# Shaping a nanobody against a Sulfurovum beta-lactamase

The starting design is a nanobody that lies against a largely helical surface of a beta-lactamase from Sulfurovum, using its framework as well as its CDR loops. All structures and binding effects here are computed, not measured.

Target sequence: MKRSLTRCSVSSVWESKMQDIEIYILGGLALFTLWFIRHTINYYYGQKRKLKQLHRFAKEGDLEAQQHLAKRYRRGDMVRKSCEQAAFWYQRAAFSGDEEAKGFLQQFFENHKKRC

Starting nanobody: QVQLVESGGGVVQPGRSLRLSCAASGSISNILFMGWYRQAPGKQRELVASINTKNGETNYADSVKGRFTISRDNSKNTMYLQMNSLKPEDTAVYYCYALAIDYDGDDDDTIHFYWGQGTQVTVSS

Numbering runs sequentially along each chain rather than by an antibody scheme. Residues belong to the nanobody unless marked as the target's.

L32, F33, L99 and I111 gather around target F88, while L47, S50 and N59 cover target F95. Y37, R45, L47, Y97 and F113 surround target F109. Among the polar contacts, Y97 hydrogen-bonds to target Q91, and E57 and D109 form salt bridges with target R92 and K59, respectively.

Each mutant is made from the best design so far and compared with it.

## The CDR3 edge and CDR1

What happens when D107I replaces an acidic CDR3 side chain with a hydrophobic one?

Prediction: Predicted binding is about the same, so the starting design stays. D107 only grazes target H55, whereas isoleucine rests against target L51 and K52, and its backbone hydrogen-bonds to target H55 and Y73. Elsewhere, W115 loses its hydrogen bond to target H112. Added contacts need not bring a net gain.

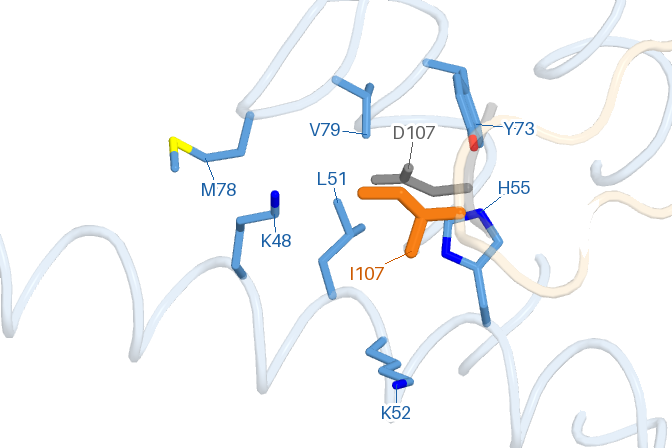
D107I near target L51, K52, H55 and Y73, with the old side chain gray, the new one orange and target residues blue. In every panel, a dashed line is a polar contact in that particular model; the text follows the consensus of the predictions, so the two can differ.

How does L32E, which puts a negative charge in CDR1, affect the design?

Prediction: L32E is predicted to strengthen binding and is carried forward. Glutamate keeps leucine's contact with target F88 and adds a salt bridge to target R92, a plausible source of the gain. F33 also reaches target R92 and F95, although L47 and S50 lose contact with the latter.

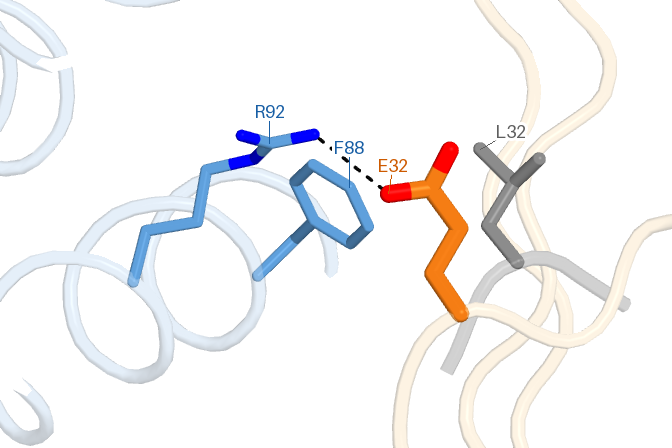
L32E beside target F88 and R92.

What does a larger aromatic side chain next door, F33W, do?

Prediction: The mutant is expected to be a stronger binder and becomes the best design so far. Phenylalanine touches target F88, Q91, R92 and F95; tryptophan keeps only target F88 and R92. Q44 gains a hydrogen bond to target Q106, but the E32 salt bridge disappears. The broader ring may fit its remaining partners better, though the contacts do not clearly explain the gain.

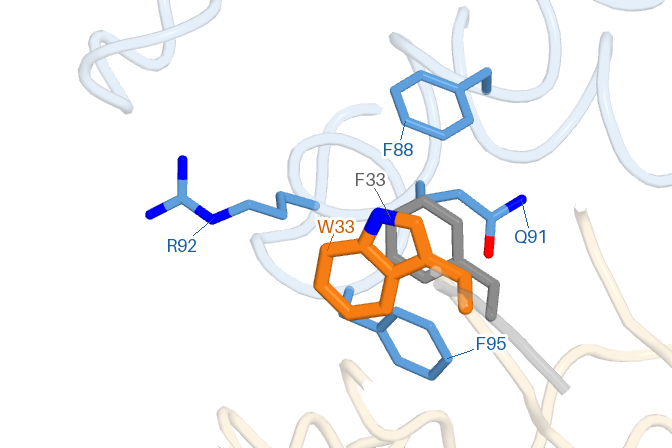
F33W among target F88, Q91, R92 and F95.

## Along CDR3

What follows when F113E swaps an aromatic ring for an acid?

Prediction: Predicted binding is greatly reduced, and F113 stays. Its ring lies against target F108 and F109, while the glutamate mutant cannot be placed reliably on the target. A charge probably suits this hydrophobic patch poorly.

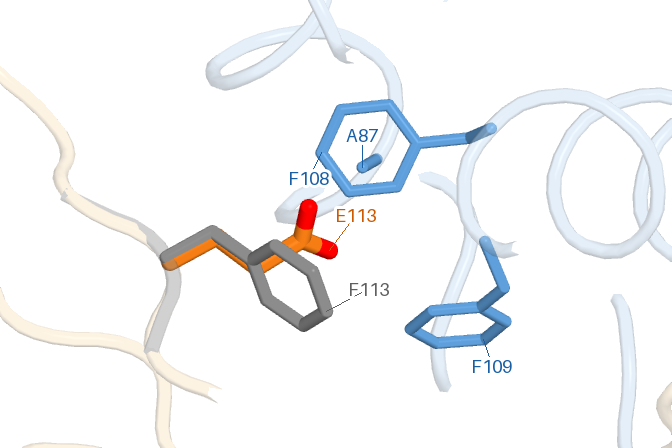
F113E laid onto the earlier design's pose, near target A87, F108 and F109.

How does the design respond to D109T, which trades a charge for a hydroxyl?

Prediction: Expected binding is essentially unchanged, and the mutation is not kept. The backbone hydrogen bond to target Q85 persists, and threonine adds a side-chain bond to the same residue. That bond may merely replace one to water.

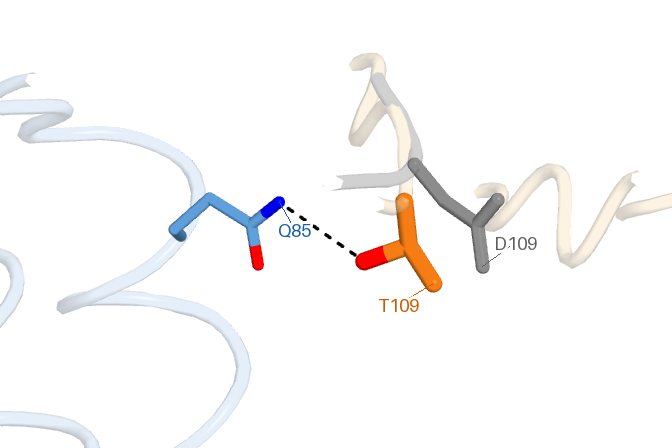
D109T beside target Q85.

What about F113H, which offers a smaller, more polar ring?

Prediction: F113H is predicted to weaken binding sharply and is dropped. Where phenylalanine meets target F108 and F109, histidine leaves the nanobody without a dependable bound arrangement. A ring alone seems insufficient, suggesting that hydrophobicity matters here.

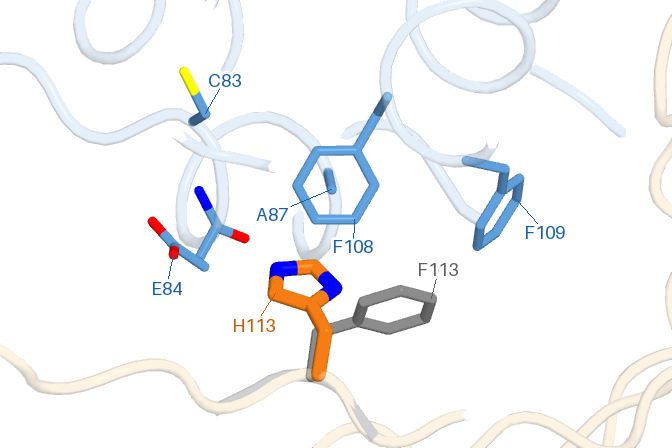
F113H laid onto the earlier design's pose, near target E84, A87, F108 and F109.

What comes of reversing a charge with D107R?

Prediction: Predicted binding hardly moves, so D107 remains. Aspartate only brushes target K52, H55 and Y73, and arginine finds no lasting partner. With acidic, hydrophobic and basic residues faring alike, this position appears to contribute little.

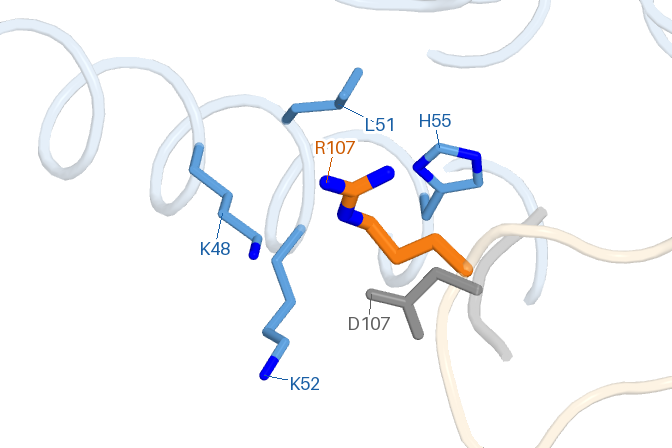
D107R near target K48, L51, K52 and H55.

## Around the target's phenylalanines

How does N59V, a hydrophobic substitution in CDR2, fare?

Prediction: This mutant is expected to be a weaker binder, and N59 is retained. Both side chains touch target F95. Farther away, Q44 loses its hydrogen bond to target Q106 and R45 gains contact with target H112. The local contacts do not explain the loss, but an aromatic neighbor evidently does not guarantee that a greasier residue helps.

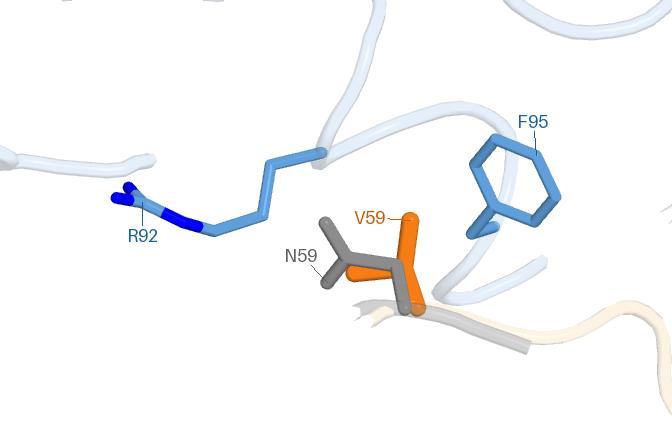
N59V near target R92 and F95.

What is the effect of I111L, which moves a side-chain branch?

Prediction: Predicted binding is reduced, and the mutation is set aside. Leucine meets target E84, Q85 and F88 just as isoleucine does, yet L99 loses contact with target Q91 and Q44 loses its hydrogen bond to target Q106. The different shape may disturb how the nanobody sits.

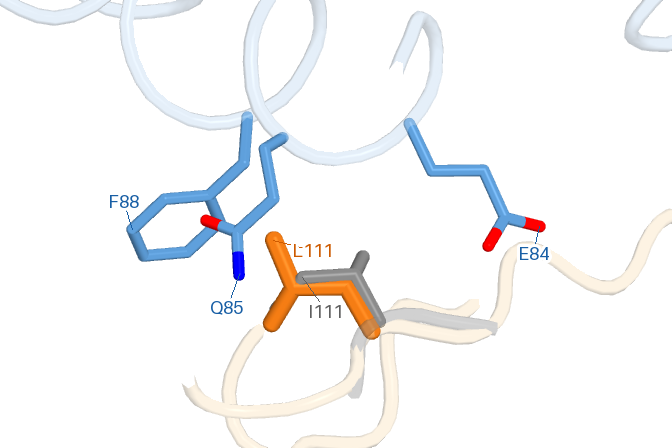
I111L beside target E84, Q85 and F88.

And if I111G removes that side chain altogether?

Prediction: I111G is predicted to strengthen binding and joins L32E and F33W in the best design so far. Glycine gives up isoleucine's packing and only skims target S82, E84 and Q85. Q44 also leaves target Q106. However, W33 now reaches target Q91, L99 reaches target A87, and I101 reaches target Q85. Less bulk or a more flexible backbone may let these residues settle closer than either branched side chain allows.

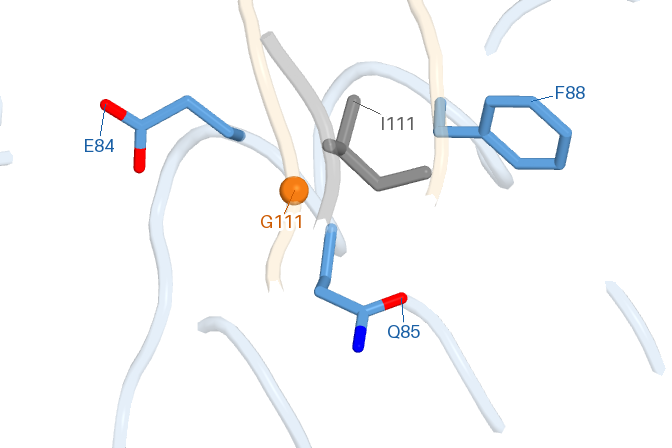
I111G beside target E84, Q85 and F88.

What does glycine do two positions along, in F113G?

Prediction: A weaker binder is expected, so F113 stays. Its contacts with target F108, F109 and H112 vanish, and the nanobody shifts, leaving glycine in faint contact with target F88. E32 regains its salt bridge to target R92, but both E32 and W33 leave target F88. The phenylalanine probably anchors the binding orientation.

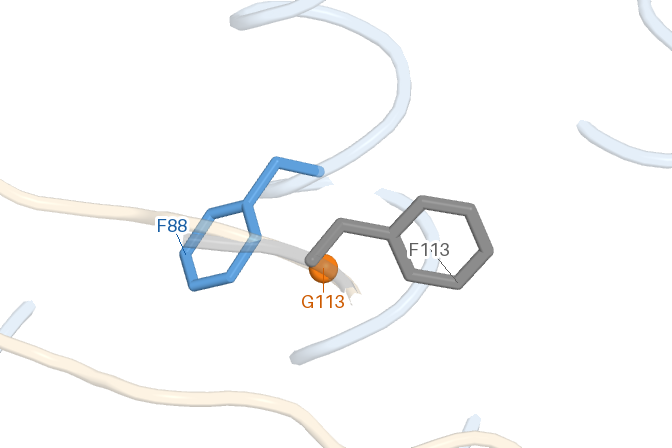
F113G near target F88, with the old binder laid onto the new pose.

## Polar side chains in CDR2 and CDR3

What happens when S50N replaces a hydroxyl with a longer amide?

Prediction: Predicted binding is improved, and S50N is carried forward. Asparagine preserves serine's contact with target F95 and adds hydrogen bonds to both the backbone and side chain of target Q91. The amide's extra reach, with separate donor and acceptor groups, likely accounts for the benefit.

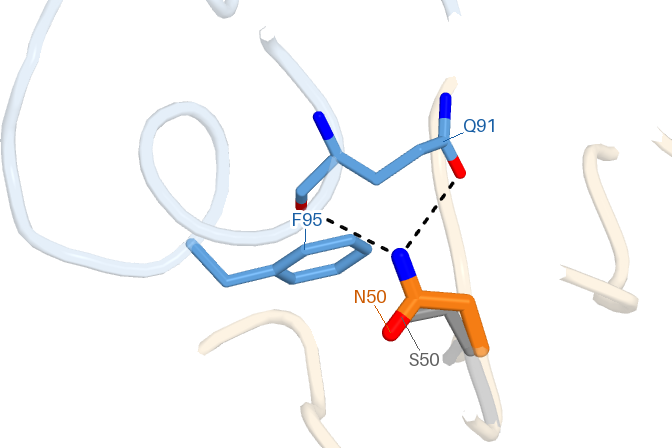
S50N beside target Q91 and F95.

How does Y97D, a change from a large aromatic residue to a short acid, turn out?

Prediction: The mutant is expected to be a far weaker binder and is discarded. Tyrosine hydrogen-bonds to target Q91 and lies against both it and target F109. Aspartate scarcely reaches target Q91. Although Y37 picks up a bond to that glutamine, it loses one to target H112, and R45 loses its bond to the backbone of target F109. Tyrosine seems to serve polar and hydrophobic neighbors at once.

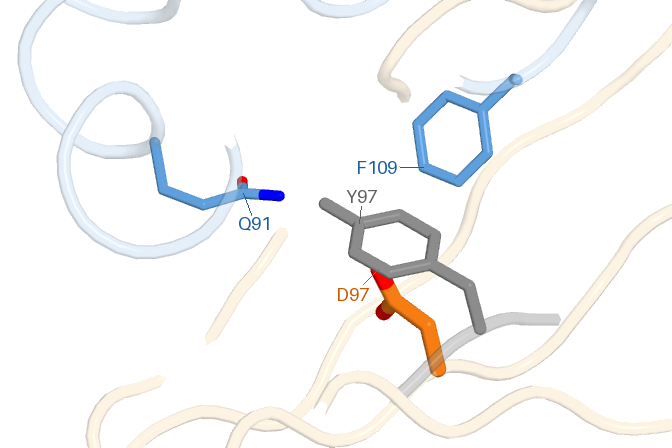
Y97D near target Q91 and F109.

What results from E57Q, which keeps the length but removes the charge?

Prediction: E57Q is predicted to weaken binding greatly, so E57 stays. Glutamate lies along target R92 and forms a salt bridge with it, while glutamine holds no consistent contact. N50 also loses its bond to the backbone of target Q91. A regained salt bridge between D109 and target K59 does not compensate, suggesting that the charge at position 57 matters.

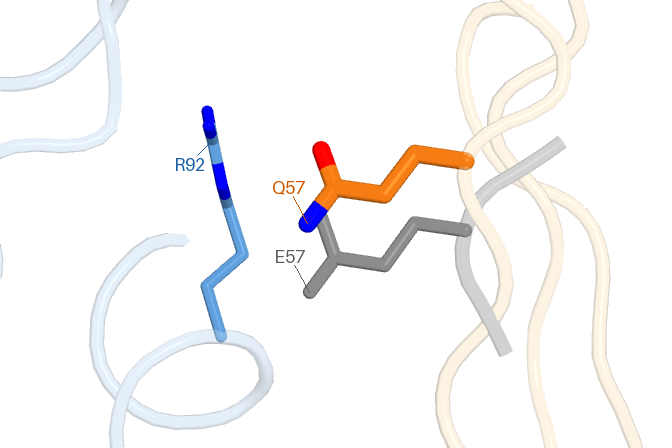
E57Q near target R92.

What if E57D keeps the charge but shortens the side chain?

Prediction: Predicted binding is again greatly reduced, and glutamate is retained. Aspartate fails to hold target R92, E32 slips off target F88, and N50 loses its bond to the backbone of target Q91. Together, the two substitutions suggest that position 57 needs both charge and reach.

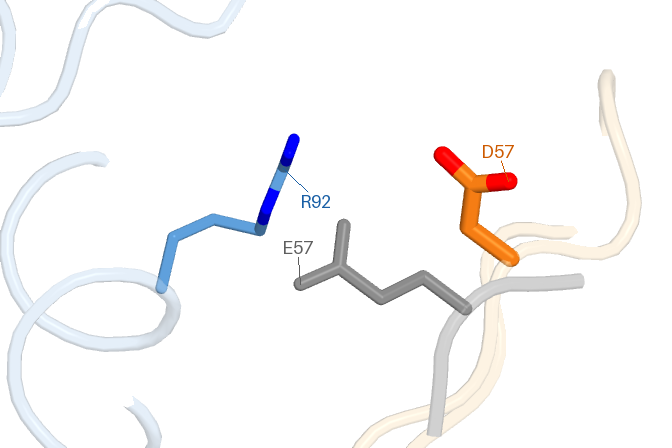
E57D near target R92.

How does D106H, in the acidic stretch of CDR3, compare?

Prediction: Little change in binding is predicted, and D106 stays. Aspartate rests against target K52, whereas histidine has no stable partner. That contact appears dispensable.

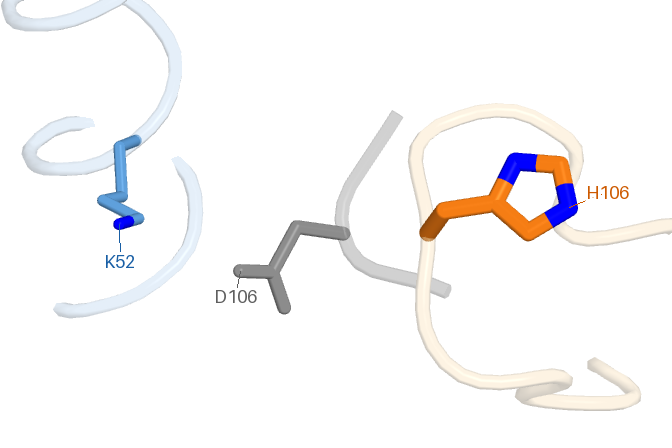
D106H near target K52.

## What this target wants from a binder

The best design overall combines L32E, F33W, S50N and I111G. It is predicted to bind far more strongly than the starting design, and its interface is modelled with confidence.

Final nanobody: QVQLVESGGGVVQPGRSLRLSCAASGSISNIEWMGWYRQAPGKQRELVANINTKNGETNYADSVKGRFTISRDNSKNTMYLQMNSLKPEDTAVYYCYALAIDYDGDDDDTGHFYWGQGTQVTVSS

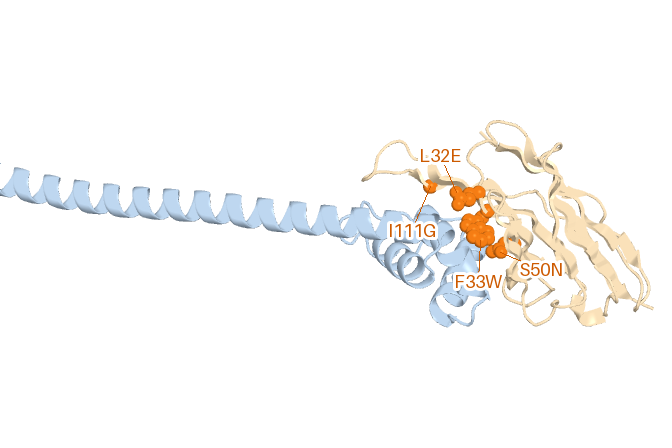
The whole final complex, with the target pale blue, the nanobody pale orange and side chains that differ from the start as orange spheres.

The predictions favor covering the target's phenylalanines while satisfying the polar residues between them. Around target F108 and F109, they call for a hydrophobic ring at position 113 and a tyrosine at 97 that also bonds to target Q91. Framework residues Y37, R45, L47 and W115 extend this surface, though no mutant tests them.

Near target F88, the preferred residues are glutamate at 32, tryptophan at 33 and glycine at 111. The E32 salt bridge is absent from the final model, where E57 is the charged partner of target R92. Beside target F95, asparagine is favored over serine at 50, where it bonds to target Q91, and over valine at 59.

The changes tried at 106, 107 and 109 make little predicted difference. The predictions argue against shortening or neutralizing E57, putting an acid at 97, replacing F113 with a polar or tiny residue, and filling position 111 with a bulky branched side chain.